Antibody variants against a DUF1161 domain-containing protein

The site on this Pseudomonadota protein mixes several kinds of chemistry across strand, helix and loop. Its lysines are charged at the tip but greasy along the stem, its aliphatic side chains invite packing, and its backbone needs hydrogen-bond partners wherever water is displaced. An antibody Fv has to accommodate them together. The structures and binding effects described here are plausible, but all are computed and none is measured.

Target: MKKVLFAAGLMALAGSTFAAAKDCETLKSEIDAKIQAKGASSYTLEIVDKGSVTDRQVVGTCDGGTKEIVYQRN

Starting Fv: VH: QVQLVQSGAEVKKPGASVKVSCKASGYTFTSYAINWVRQAPGQGLEWMGLIIPNNGKTNYAQKLQGRVTMTTDTSTSTAYMELRSLRSDDTAVYYCAREDSDGGFAYWGQGTLVTVSS VL: DIQMTQSPSSLSASVGDRVTITCKASQNLIIGPGWYQQKPGKAPKRLIYSADTLASGVPSRFSGSGSGTEFTLTISNLQPEDFATYYCQQGVSNSATFGQGTKLEIK

Structure prediction before any mutation:
């Protein structure tokens, strides 16, 4: 998860010192780890366009704010 | 170092419009949504809406729908918020804030006071 | 939208005290809220994110806890610079919702 952000940031250093924004797969892995650490065992995380899903809770935003990760208990 | 620098204070009459700017630096502007939050004197924080610089999409607070427009100029890394048909209860400090991946805000502009008085 | 109800609305305490501020969400939050400190004339400063993670540069006397619908901000060993208003905040699905704020006054 941090490797993707650091690698993308390092690749961008050819003309910039800015770290790259977090991609959705990296963020999803981080959120998955957080939820599992709280003891949840049966749920689904899905990457969707921002605002396209209204019946599930958003747990993160990614890809420049264009995507979000939604949660559902199975 | 991430910075959000806002335009200066404004005094307006009821019925006018105001446009507040927010110039971003220290990060890739198109990589994060910009949110606008206002605070009337002595009151709490009220979310107004957001804009996604990457694609120009917006989402506005329902009570402001029809009166607010948010735009960006990616060539200058600047976000704008325009509020139309101003009323005295629009007097507030207006903040821009960068949305982080958790939906929260680590970086805020310094605020812009807009006073609406007859 | 998720409503955030914050309590108390104000509180007074002495230097060295431990204080707690509570925020209740109208529905279960999977990740949990952020906490912000605001001093007069200044923009809010983030203290805590994701319910319990301390933001960079924030003193360890600040801590967050809670899950589900109830969350707390605790300030241990209260210092004179902690006089401020505190807000909880969540950002669910293209929106953000703040609690009403808690004004902390130092005796």
């Amino acid at each position: 998860m941090k490797k993707v952000l650091f690698a993308a940031g390092l690749m961008a250093l050819a003309g910039s010192t800015f770290a790259a924004a977090k991609d959705c797969e990296t963020l999803k892995s981080e959120i998955d780890a957080k939820i599992q650490a709280k003891g949840a065992s049966s749920y689904t995380l899905e990457i969707v366009d921002k605002g396209s899903v209204t019946d599930r809770q958003v747990v993160g935003t990614c890809d420049g704010g264009t995507k979000e990760i939604v949660y559902q208990r199975n | 170092q991430v910075q959000l620098v806002q335009s200066g204070a404004e005094v307006k009459k009821p019925g006018a419009s105001v446009k507040v700017s927010c110039k971003a630096s220290g990060y890739t502007f198109t990589s994060y949504a910009i949110n606008w939050v206002r605070q009337a004197p002595g009151q709490g924080l009220e979310w107004m809406g957001l804009i996604i610089p990457n694609n120009g999409k917006t989402n506005y607070a329902q009570k402001l729908q029809g009166r607010v427009t948010m735009t960006t100029d990616t060539s200058t890394s600047t976000a704008y918020m325009e509020l139309r048909s101003l009323r005295s209860d629009d007097t507030a400090v207006y903040y821009c804030a960068r949305e982080d991946s958790d939906g929260g805000f680590a970086y805020w502009g310094q605020g812009t006071l807009v006073t609406v008085s007859s | 939208d998720i409503q955030m109800t914050q309590s108390p609305s104000s509180l007074s305490a002495s230097v060295g005290d431990r204080v707690t501020i509570t925020c209740k969400a109208s529905q279960n939050l999977i990740i949990g809220p952020g906490w912000y400190q605001q001093k007069p004339g200044k923009a809010p400063k983030r203290l805590i994110y994701s319910a319990d993670t301390l933001a960079s540069g924030v003193p360890s006397r600040f801590s967050g806890s809670g899950s589900g619908t109830e969350f707390t901000l605790t300030i241990s060993n209260l210092q004179p610079e902690d006089f401020a208003t505190y807000y909880c905040q969540q950002g669910v699905s293209n929106s953000a919702t703040f609690g009403q704020g808690t004004k902390l006054e130092i005796k």

Heavy- and light-chain residues carry the prefixes H: and L:, and target residues carry none. Numbering is sequential along each chain and follows no antibody scheme. Each variant is built on and compared with the reference, the best design up to that point, which initially is the starting Fv.

1. Our model suggests that H:E99Y severely hinders recognition of the target. In the reference, this CDR-H3 glutamate forms a salt bridge with the target's loop residue K50 and a hydrogen bond to T61 on the strand. Tyrosine is bulkier and uncharged, so it probably cannot fill that role, although the variant yields no reliable complex to inspect. The glutamate stays.

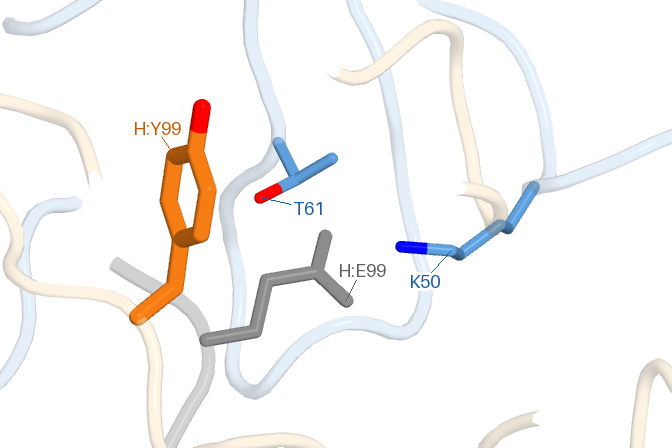
H:E99Y near K50 and T61, laid onto the reference pose, with the old side chain in gray, the new one in orange and target residues in blue. In every panel, a dashed line is a polar contact in that particular model; the text goes by what most predictions agree on, which may be fewer bonds.

2. According to the prediction, the variant combining H:E99L and H:D100Y binds far worse than the reference. Leucine cannot form the K50 salt bridge, and tyrosine replaces an aspartate whose backbone bonds to T61. The complex cannot be placed with confidence. Losing negative charge from CDR-H3 is a plausible cause, but this variant cannot divide the blame between the mutations, and both are dropped.

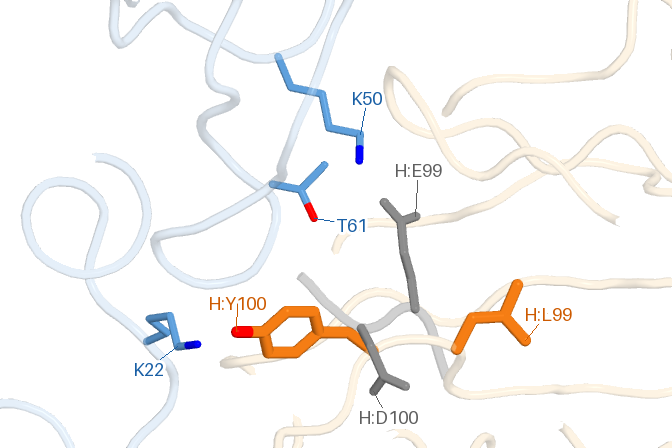
H:E99L and H:D100Y laid onto the reference pose, with K22, K50 and T61.

3. As far as binding goes, L:Q27D is predicted to be neutral. The CDR-L1 glutamine only grazes Q57, and the shorter aspartate makes no lasting contact. A new negative charge seems to offer little without a partner in reach, and the reference stands.

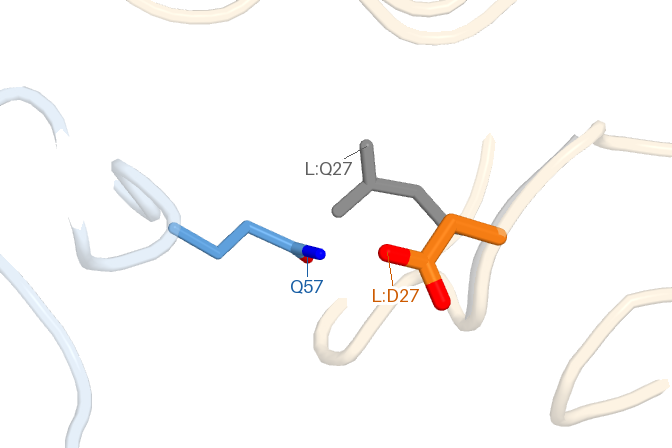
L:Q27D beside the target's Q57.

4. The form carrying L:I30V and L:P33V, both in CDR-L1, is expected to perform on a par with the reference. L:I30 rests against I35, Q57, V59 and Y71. The smaller valine keeps I35, Y71 and the backbone hydrogen bond to Q57, but gives up the other packing. Neither residue at L:33 engages the target. Elsewhere, L:I31 reaches K38, and H:L50 replaces L:N94 against K50. These shifts may offset one another, and neither mutation is kept.

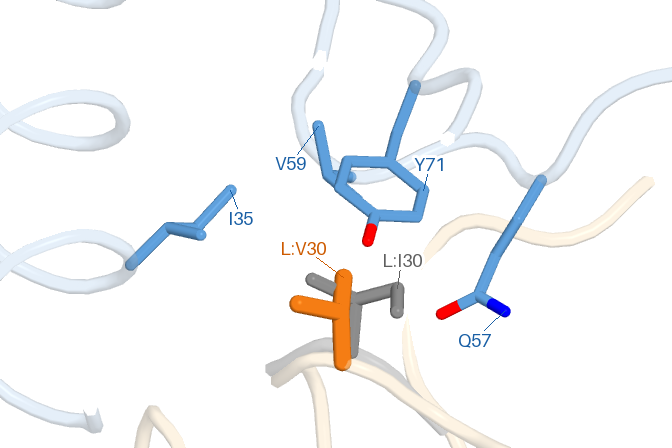
L:I30V with I35, Q57, V59 and Y71.

5. Per the model, L:V92T probably leaves affinity about where it is. The CDR-L3 valine just brushes V58, whereas threonine, similar in shape but polar, packs against Q57 and forms a backbone-to-backbone hydrogen bond with V58. H:L50 again takes over from L:N94 at K50. The added contacts bring no clear advantage, so the mutation is set aside.

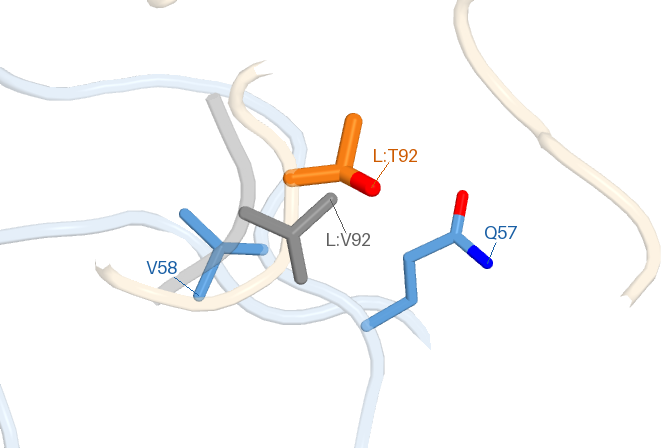
L:V92T beside Q57 and V58.

6. Against the reference, H:G26Y likely ties on binding. Neither glycine nor tyrosine at this CDR-H1 position holds a contact with the target. The ring apparently has nothing to settle against, and the reference is unchanged.

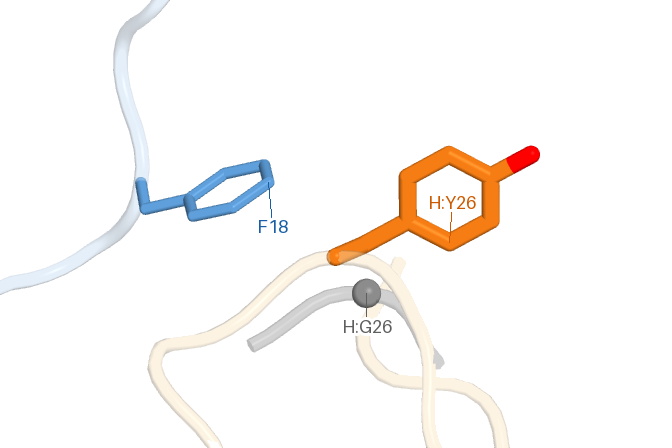
H:G26Y and the target's F18.

7. Our model suggests that L:V92G enhances recognition of the target. Where valine only skims V58, glycine forms a backbone-to-backbone hydrogen bond with it, and K50 packing passes from L:N94 to H:L50. Threonine produces both changes without a gain, so contacts alone do not explain the result. Valine and threonine both branch close to the backbone, and removing that bulk may let the loop meet the strand with less strain. This variant becomes the reference.

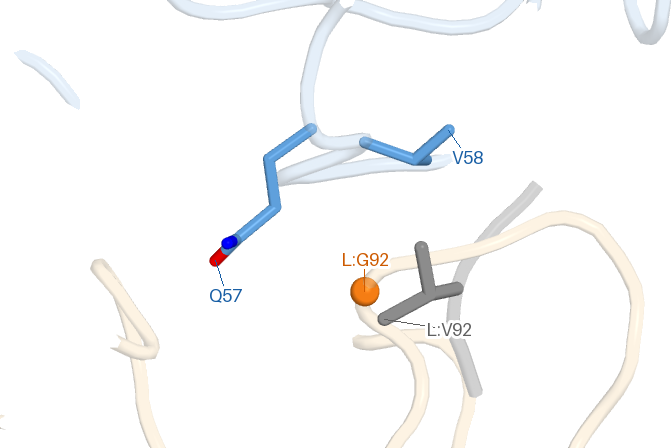
L:V92G beside Q57 and V58.

8. According to the prediction, the variant with H:I52M and L:D52E binds much more weakly than the reference. H:I52, in CDR-H2, packs against K50, G65 and T66, while L:D52, in CDR-L2, has no regular target contact. No dependable pose emerges. Swapping a compact, branched side chain for a long, flexible methionine is the more obvious suspect, but neither mutation is tested alone. Both are discarded.

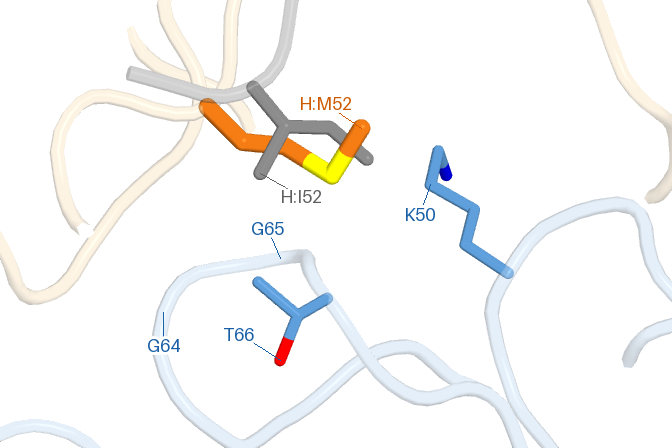
H:I52M with K50, G64, G65 and T66.

9. For binding, H:E99L on its own is predicted to be strongly detrimental. The glutamate's contact in the current reference is its salt bridge with K50, and with leucine there the model finds no convincing complex. This mutation is thus enough for a large loss without H:D100Y. Since an aromatic and an aliphatic replacement both fare badly, the likeliest reading is that K50 needs an opposing charge here. H:E99 is retained.

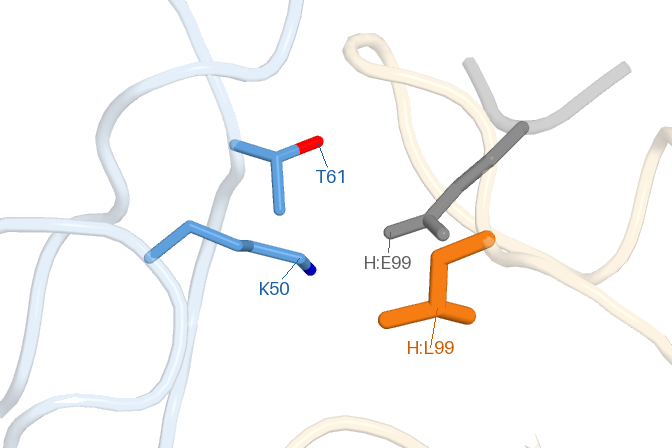
H:E99L near K50 and T61.

10. Against the target, the L:I31S form is computed to perform about as well as the reference. The CDR-L1 isoleucine lies against K34 on the helix and V59 on the strand. Serine gives up that packing and instead hydrogen-bonds to the V59 backbone. The polar contact may compensate for the lost nonpolar one, but isoleucine stays.

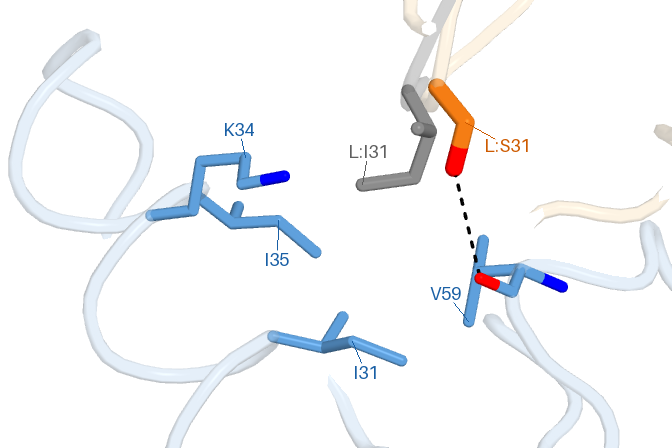
L:I31S with the target's I31, K34, I35 and V59.

11. Per the model, H:Y27R together with L:G92K probably lowers affinity sharply. H:Y27, in CDR-H1, does not engage the target, while L:G92 supplies the backbone bond to V58. The variant has no trustworthy pose. Lysine could crowd the strand, added positive charge could repel the target's lysines, or losing the tyrosine could unsettle CDR-H1. These explanations cannot be separated, and neither mutation goes forward.

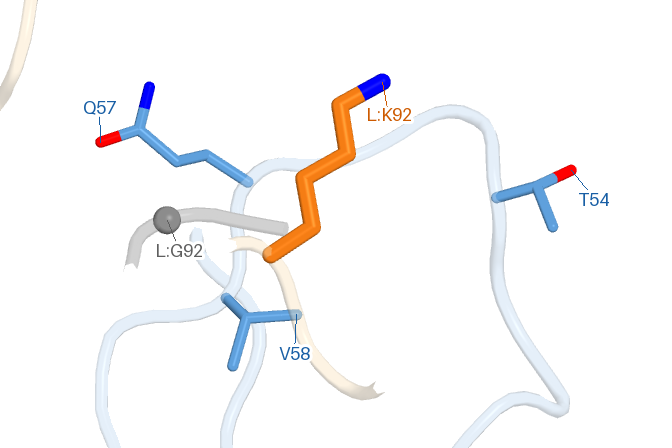
L:G92K laid onto the reference pose, with T54, Q57 and V58.

12. Against the reference, L:N94Y likely draws level on binding. The CDR-L3 asparagine now hydrogen-bonds to K50 and E68, whereas tyrosine bonds to the K50 backbone and packs against K50 and G51. L:S93 picks up E68 and the H:D100 backbone bonds to T61, but H:L50 leaves K50 and L:I30 leaves Q57 and V59. The ring seems to redistribute contacts without a net gain, and it is not adopted.

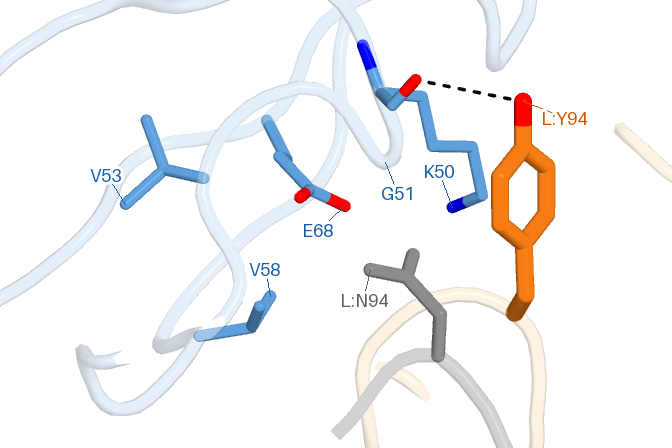
L:N94Y with K50, G51, V53, V58 and E68.

13. Our model suggests that H:S101N improves recognition of the target. The CDR-H3 serine packs against L27 on the helix and pairs its backbone with that of T61. Asparagine keeps these contacts, reaches K22 and adds a further hydrogen bond to the T61 backbone. Its longer amide side chain plausibly satisfies a polar group that serine cannot reach. Elsewhere, H:S31 replaces H:Y32 against A21, the H:D100 backbone bonds to T61, and L:I31 gains I35 while L:I30 loses its packing with Q57 and V59. The variant becomes the reference, now carrying L:V92G and H:S101N.

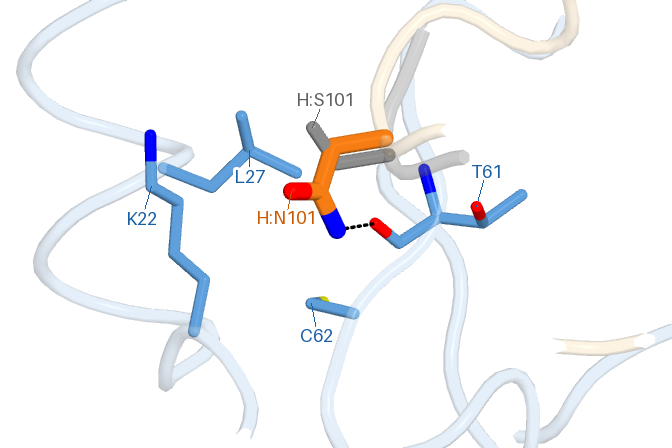
H:S101N with K22, L27, T61 and C62.

14. According to the prediction, the H:G26L variant binds much like the reference. Glycine and leucine alike make only glancing contact with F18. Together with the tyrosine result, this suggests that the position is too peripheral for hydrophobic bulk to matter. Glycine remains.

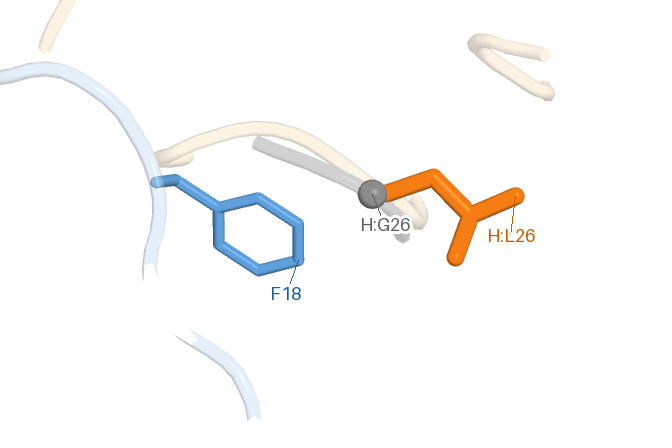
H:G26L and the target's F18.

15. As far as binding goes, the pair H:A33P and H:G103N is predicted to be beneficial. In CDR-H1, alanine hardly meets G64, while proline packs against G65. In CDR-H3, glycine makes no stable contact, while asparagine packs against G60 and hydrogen-bonds to its backbone. H:E99 also gains packing with T61, and H:D100 loses its bond there. Target glycines leave the main chain accessible, which may suit both a compact ring and an amide. Neither mutation can be credited separately, and both enter the reference.

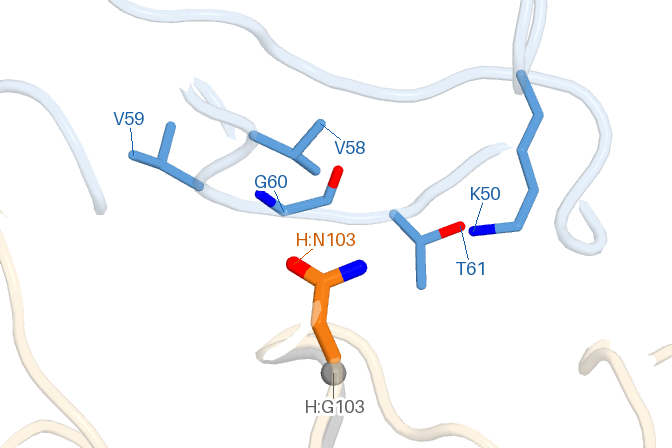
H:G103N with K50, V58, V59, G60 and T61.

16. The L:I31L form is expected to perform comparably to the reference. Isoleucine packs against K34, I35 and V59, while leucine keeps V59 and shifts along the helix to K38. The hydrogen bond from L:S50 to K34 is lost. With serine also tolerated, this position appears undemanding about side-chain shape, and isoleucine is kept.

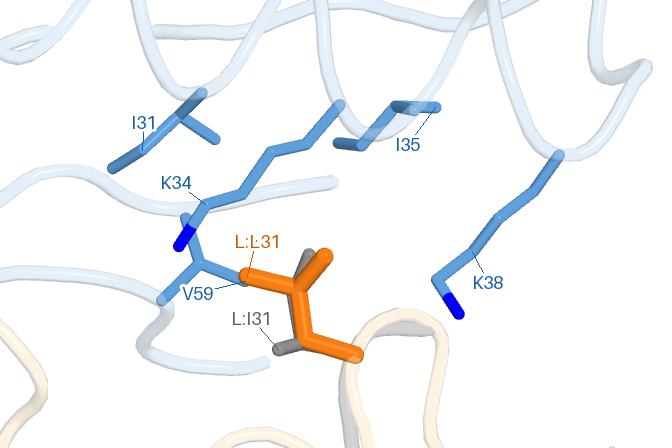
L:I31L with the target's I31, K34, I35, K38 and V59.

17. Per the model, H:G104T probably makes little difference to affinity. Neither residue at this CDR-H3 position holds onto the target, so any effect is presumably indirect. H:P33 and H:N103 gain contacts with T61, and L:I30 packs against Q57 again. Meanwhile H:E99 loses its T61 packing, L:I31 loses I35, and L:S93 loses its bond to E68. The changes appear to balance, and the reference stands.

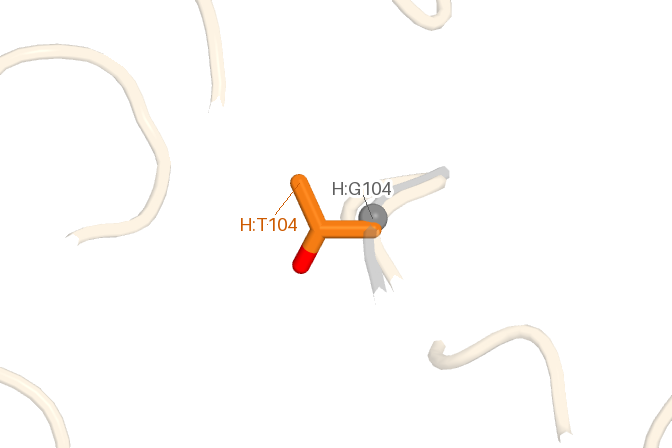
H:G104T, with no target residue close enough to be drawn.

The best design overall is variant 15, which carries L:V92G, H:S101N, H:A33P and H:G103N. It is predicted to bind far better than the starting Fv, and its interface is modelled with confidence.

Final Fv: VH: QVQLVQSGAEVKKPGASVKVSCKASGYTFTSYPINWVRQAPGQGLEWMGLIIPNNGKTNYAQKLQGRVTMTTDTSTSTAYMELRSLRSDDTAVYYCAREDNDNGFAYWGQGTLVTVSS VL: DIQMTQSPSSLSASVGDRVTITCKASQNLIIGPGWYQQKPGKAPKRLIYSADTLASGVPSRFSGSGSGTEFTLTISNLQPEDFATYYCQQGGSNSATFGQGTKLEIK

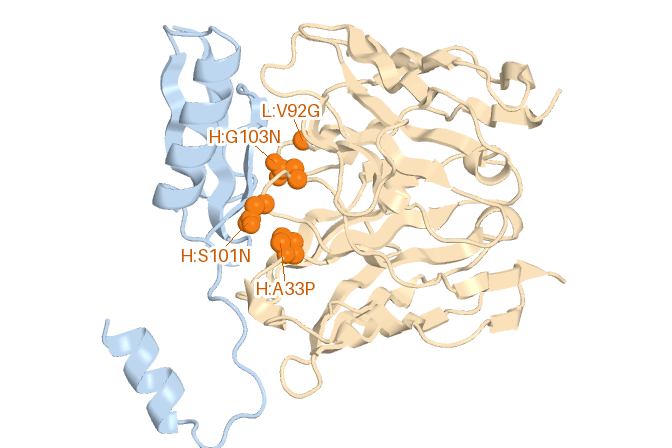
The whole final complex, with the target in pale blue, the binder in pale orange and the side chains that differ from the start as orange spheres.

The predictions favor a binder that pairs K50 with an acidic side chain and follows the backbone of the strand from Q57 to T61. H:E99 supplies the charge, with H:L50 and H:I52 providing nonpolar packing against the same lysine. Along the strand, the preference is for asparagine at H:101 facing T61 and glycine at L:92, although the latter's bond to V58 is not among the final model's contacts. Asparagine at H:103 facing G60 and proline at H:33 against G65 are supported as a pair. On the helix side, L:I30 covers I35 and Y71 and joins L:N28 in backbone bonding to Q57, while L:31 accepts aliphatic or small polar residues.

The predictions argue most clearly against replacing H:E99 with a bulky uncharged residue. They also disfavor H:I52M with L:D52E and H:Y27R with L:G92K, with the individual culprits unresolved. The substitutions tried at H:26, H:104, L:27 and L:94 bring no predicted gain, so the more promising direction is small or amide-bearing residues that fit closely against the target's exposed backbone.